Designing a minibinder for archaeal ribosomal protein eS24

The target is small ribosomal subunit protein eS24 from an unclassified Candidatus Bathyarchaeota organism.

Target sequence: MDIEVLEEFYNPLLERREVRFQVKHPGSATPERFKVRQALREVFNVDLDRLFILRLVTKTGMNVSEGICHIYENPENVKYLVPRHIYVKNLPPEERAKLKEAR

Starting binder: QDLDFSEENRSEAYELLYENLKKYGVSDDDTREFSRKLLANPDLPYKAIQEGAKSDNPKLQKALRSFITEWKEVLAEDQ

Folding the sequences together gives this model.
Amino acid sequence: MDIEVLEEFYNPLLERREVRFQVKHPGSATPERFKVRQALREVFNVDLDRLFILRLVTKTGMNVSEGICHIYENPENVKYLVPRHIYVKNLPPEERAKLKEAR
Amino acid sequence: QDLDFSEENRSEAYELLYENLKKYGVSDDDTREFSRKLLANPDLPYKAIQEGAKSDNPKLQKALRSFITEWKEVLAEDQ
């Protein structure tokens, strides 16, 4: 998969980078959110506990996905600024399976 | 009294707050200084907002008063 950063904006109120990006995945289904998160980690050279994908949408019949991610300066702020449902969606598949099983 | 942000609506509230700071031309430096006060007590963010709405900084004061008005309208529509 190839990642292209379309826009980047800094939010000084929340001390976070707000990034709009595209993922090109020719011949492949929509990439798993956690795999995209790992690829973004490499692009930005930041730890995963600072990087969260808010949206990842593939247009029907297209091999391109568009998304939004936020990169926090201070990982301590994440628990107050990232909604739980977004946090859970960003977990590795194994960790998400554990939360589902614990129900 | 209970205008603090729920876990469900917190993201929307912060988005609206930042939009108001931009609308009234609050500088990045002033925004960052306010952010430190806001995030120092992240369980009670509305207190920092109300204090900033009484500040000596006229752009910050106007932005925060505007946010308070808009957020009250959002909460009233959800009831």

All structures and binding outcomes here are computed predictions, with no experimental measurements behind them.

Step 1. In the starting binder, our first template, E15 forms a salt bridge with target R16, Y18 rests on target F9, N11, P12 and L13, and S35 hydrogen-bonds to the backbone of target L13. How would E15D + Y18S + S35R change the interaction?

Result: It is predicted to weaken it. D15 keeps the bridge but sits near the like charge of target E18, and S18 only hydrogen-bonds to target N11. R35 trades its backbone bond for a salt bridge with target E15. The new polar contacts probably cannot make up for the lost ring and backbone bond.

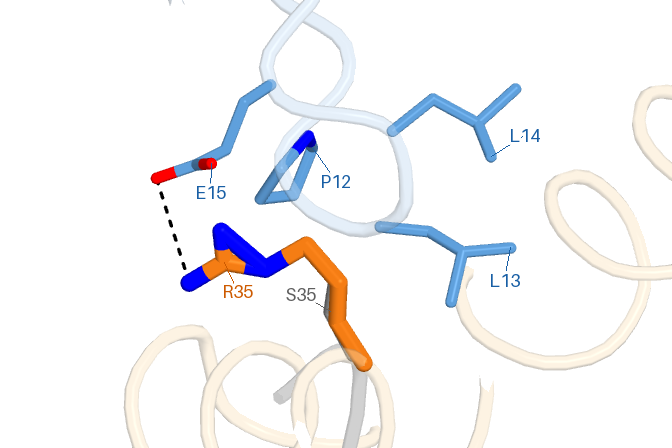
S35R beside target P12, L13, L14 and E15, with the old side chain gray, the new one orange and target residues blue. Only one of the repeated predictions is pictured each time, with dashes for its possible hydrogen bonds; some don't hold up in repeat predictions, and the text doesn't count them.

Step 2. Binder L38, L39 and P42 lie against target L13, E15 and Y80, respectively. Say we engineered L38F + L39N + P42D into the binder. Gain, loss, or no real change?

Result: A large predicted loss, with no reliable binding pose. Three nonpolar contacts change at once, so the blame cannot be assigned.

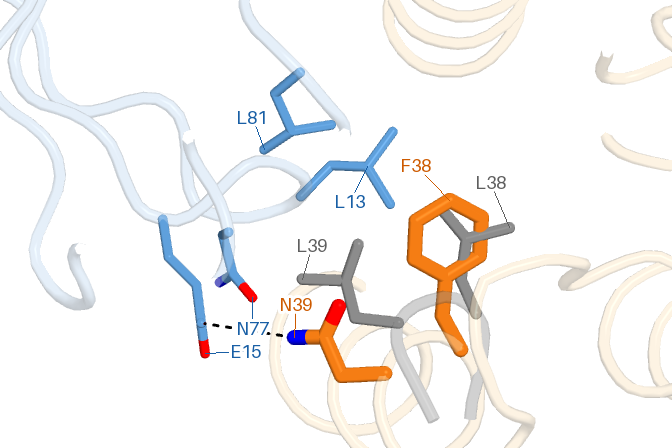
L39N and L38F with target L13, E15, N77 and L81.

Step 3. Binder E15 pairs with target R16, while R32 grazes target Y10 and P12, and D43 grazes target Y80. Is E15K + R32W + D43N tolerated without loss of affinity?

Result: No, predicted affinity falls sharply, and the model cannot place the binder with confidence. Lysine would turn attraction to target R16 into repulsion, making it the leading suspect.

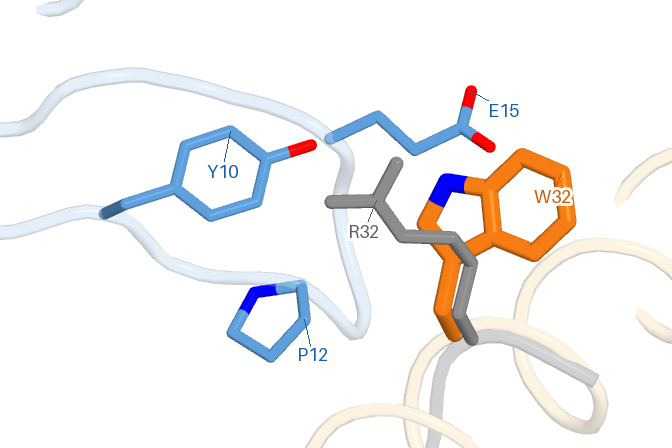
R32W overlaid on the template's pose, near target Y10, P12 and E15.

Step 4. Binder R32 sits at the edge of the interface, while S35 and L38 both touch target L13. Does R32F + S35K + L38M hurt binding?

Result: Yes, badly, in the prediction. No dependable pose emerges. A long lysine may fit poorly where a small serine bonded to the target backbone.

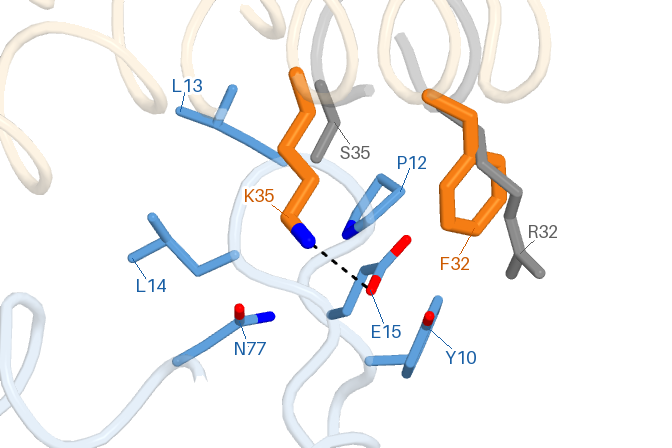
S35K and R32F near target Y10, P12, L13, L14 and E15.

Step 5. Binder E7 brushes target R84, R10 hydrogen-bonds to the backbone of target Y80, and Y18 covers target F9 and N11 through L13. How would E7L + R10P + Y18R change the interaction?

Result: It is predicted to weaken it greatly, leaving the pose uncertain. Proline could disturb the first helix, and arginine is probably a poor substitute for the broad tyrosine ring.

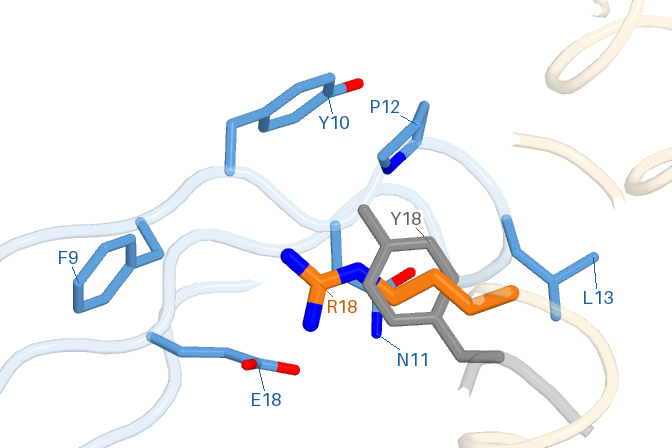
Y18R with target F9, Y10, N11, P12, L13 and E18.

Step 6. Binder S11 rests on target P83, D43 only just reaches target Y80, and V74 has no lasting target contact. Would S11A + D43E + V74I bring a gain, a loss, or no real change?

Result: A predicted gain, and this design becomes the template. A11 still meets target P83, E43 now lies against target Y80, and I74 stays off the interface. Alanine suits both a helix and a nonpolar neighbor, and glutamate reaches farther than aspartate, so either could contribute.

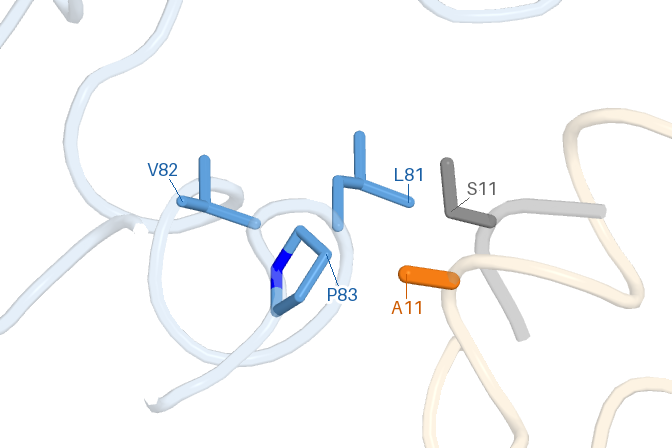
S11A next to target L81, V82 and P83.

Step 7. Binder L21 and L38 both press on target L13, and E43 on target Y80. Is L21V + L38R + E43R tolerated?

Result: No, modelled affinity drops and the binder adopts a different pose. V21 and R43 lose steady contact, while R38 still touches target L13 and forms a salt bridge with target E15. Loosening the hydrophobic pocket around that leucine may cost more than the bridge returns.

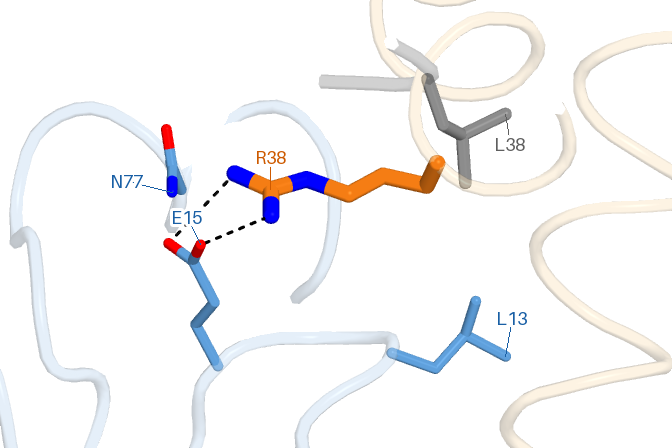
L38R with target L13, E15 and N77.

Step 8. Binder F34 and S35 flank target L13, and P42 meets target Y80. Does F34W + S35D + P42L hurt binding?

Result: Yes, the predicted damage is severe, and no pose can be trusted. Tryptophan may crowd the pocket, and aspartate cannot normally donate a hydrogen bond as serine does.

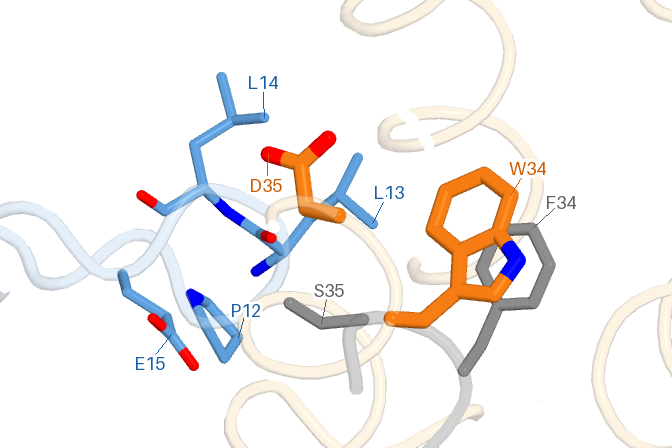
S35D and F34W overlaid on the template's pose, beside target P12 through E15.

Step 9. Binder A11 touches target P83, E15 bridges to target R16, and E43 leans on target Y80. How would A11M + E15A + E43F change the interaction?

Result: It is expected to weaken it. M11 keeps its contact, but A15 and F43 hold none steadily. Binder L39 leaves target E15, and binder R10 swaps packing against target Y80 for a bond to its backbone. The missing salt bridge is a plausible cause.

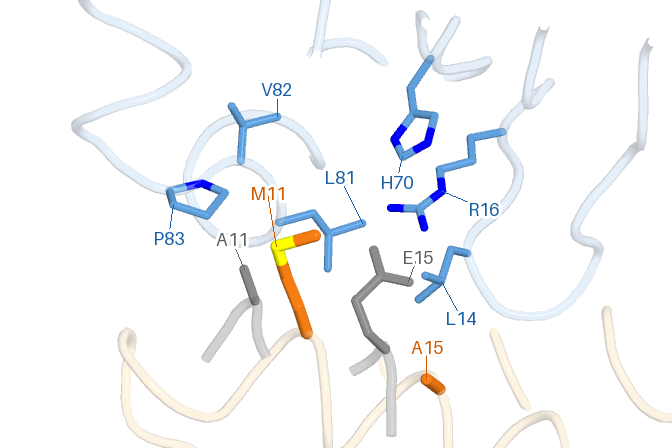
A11M and E15A with target L14, R16, H70, L81 and P83.

Step 10. Binder R10 lies on target Y80, Y14 on target L14 and L81, and L39 on target E15. Say we introduced R10H + Y14F + L39H. Gain, loss, or no real change?

Result: A predicted loss. H10 and F14 keep the same partners, while H39 instead hydrogen-bonds to the backbone of target L13. Binder Y18 picks up target F9, and binder E43 slips off target Y80. These small exchanges do not clearly explain the decline.

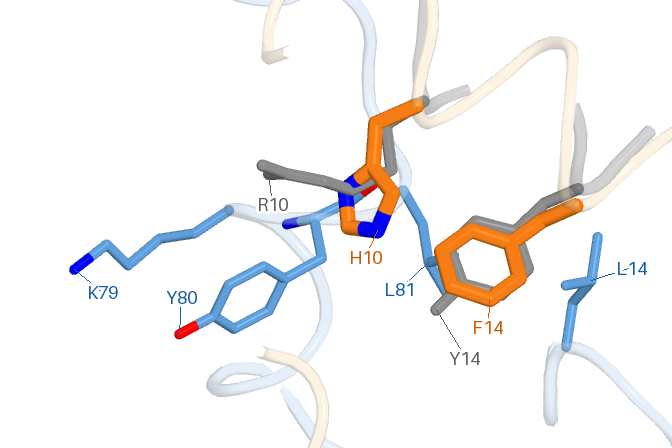
Y14F and R10H near target L14, K79, Y80 and L81.

Step 11. Binder T31 sits against target P12 and L13, whereas E12 and N57 make no steady contact. Is E12A + T31I + N57K tolerated?

Result: Yes, and predicted affinity even improves, giving us a new template. I31 keeps both partners, and A12 and K57 remain out of contact. Binder S35 gains a hydrogen bond to the backbone of target P12, although binder D28 eases away from that proline. Isoleucine probably suits this nonpolar patch better than threonine, but it was not tested alone.

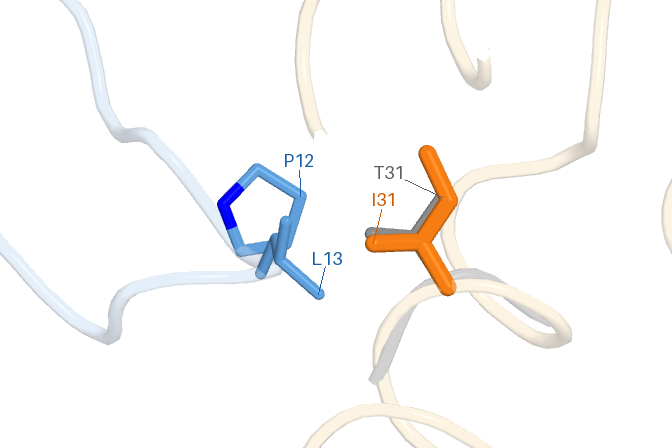
T31I against target P12 and L13.

Step 12. Binder E15 pairs with target R16, D28 skims target P12, and P42 rests on target Y80. Does E15R + D28E + P42H hurt binding?

Result: Yes, predicted binding is far weaker, with no convincing pose. As in step 3, a positive charge would face target R16. Losing the rigid proline may add to the harm.

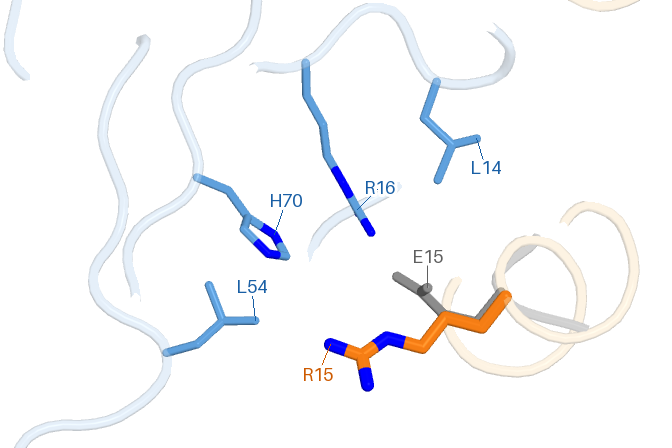
E15R overlaid on the template's pose, near target L14, R16, L54 and H70.

Step 13. Binder E15 holds target R16, Y18 covers target N11 through L13, and S35 bonds to the backbone of target P12 and L13. How would E15Y + Y18Q + S35L change the interaction?

Result: It is predicted to weaken it drastically, and the model settles on no firm pose. Removing the charge, the ring and the serine hydroxyl together probably leaves too little to anchor the target's loop.

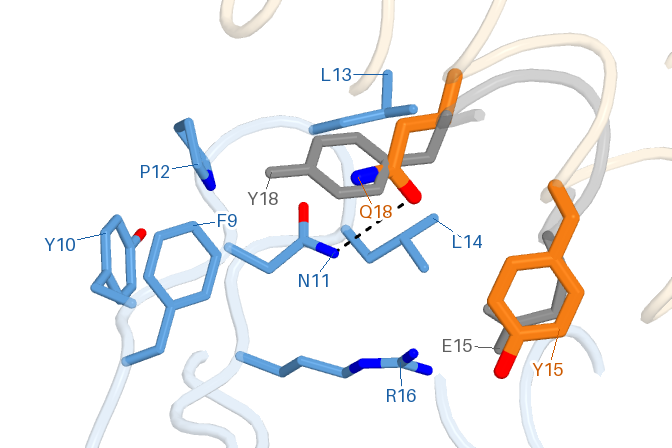
Y18Q and E15Y with target F9 through L14 and R16.

Step 14. Binder A11 meets target P83, Y14 spans target L14 and L81, and E15 bridges to target R16. Is A11I + Y14M + E15D a gain, a loss, or no real change?

Result: A loss, according to the model. I11 and D15 keep their partners, and binder E7 gains contacts with target P83 and the backbone of target R84. M14, however, reaches only target L14, suggesting that a ring spans the two leucines better.

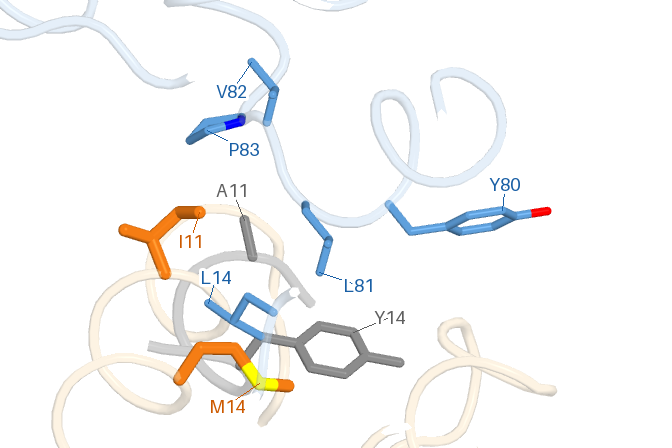
Y14M and A11I near target L14, Y80, L81, V82 and P83.

Step 15. Binder L17 touches target L13, while D4 and E19 have no stable target contact. Is D4N + L17I + E19R tolerated?

Result: Yes, and computed affinity rises, so this becomes the template. I17 still touches target L13, and N4 and R19 stay off the interface. The contacts do not explain the gain, though a subtly better fit or a less negative binder might.

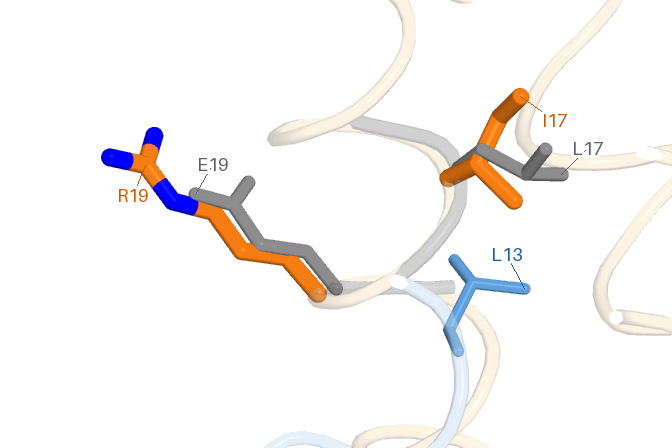
L17I and E19R, shown with target L13.

Step 16. Binder A11 now touches target L81 and P83, Y14 lies on target L14 and L81, and E15 pairs with target R16. Does A11W + Y14F + E15Y hurt binding?

Result: Yes, a steep decline is predicted. F14 keeps both leucines, but W11 retains only target P83, and Y15 finds no steady partner. The lost bridge and the bulk at binder position 11 are the likelier causes.

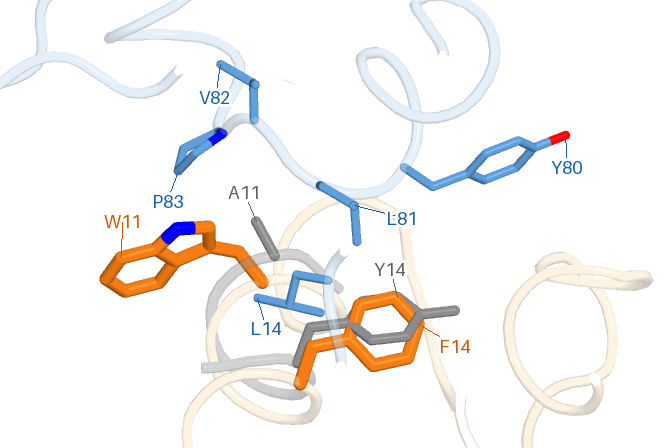
A11W and Y14F beside target L14, Y80, L81, V82 and P83.

Step 17. Binder E15 bridges to target R16, L39 touches target L14 and E15, and E43 rests on target Y80. How would E15L + L39F + E43P change the interaction?

Result: It is predicted to weaken it greatly. L15 loses the bridge, F39 lies on target L14, N77 and L81, and P43 stays on target Y80. Binder A11 loses both its contacts, and binder S35 its bond to target P12. The larger phenylalanine may be nudging the partners out of alignment.

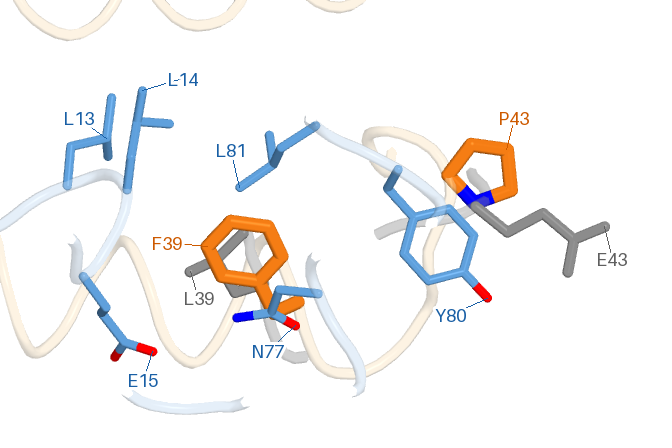
L39F and E43P with target L13, L14, E15, N77, Y80 and L81.

The best design is the template from step 15. It carries D4N + S11A + E12A + L17I + E19R + T31I + D43E + N57K + V74I, has a confidently modelled interface, and is predicted to bind far better than the start.

Final binder: QDLNFSEENRAAAYELIYRNLKKYGVSDDDIREFSRKLLANPELPYKAIQEGAKSDKPKLQKALRSFITEWKEILAEDQ

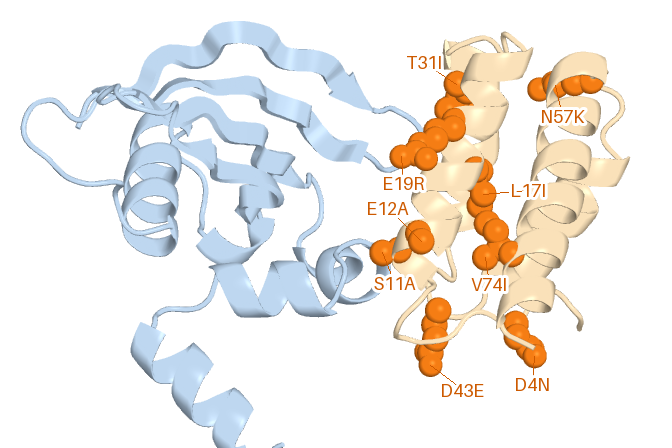
The final complex, with the target pale blue, the binder pale orange and side chains that differ from the start as orange spheres.

What does this target want? Since replacements always came in groups, each preference is an inference. The predictions favor a hydrophobic pocket around target L13, built from binder I17, L21, I31, F34 and L38, with L39 alongside. They also favor tyrosine at binder position 18 to cover the target's loop, and serine at 35 to bond to its backbone.

Binder position 15 does best as a glutamate facing target R16. Every design that changed it fared worse, even with aspartate. At the second patch, the predictions favor a small A11 against target L81 and P83, tyrosine at binder position 14 across target L14 and L81, and binder R10, P42 and E43 around target Y80.

The predictions argue against a positive charge at binder position 15, bulky side chains at 11 or 35, replacing the proline at 42, and trading hydrophobic packing around target L13 for new polar contacts.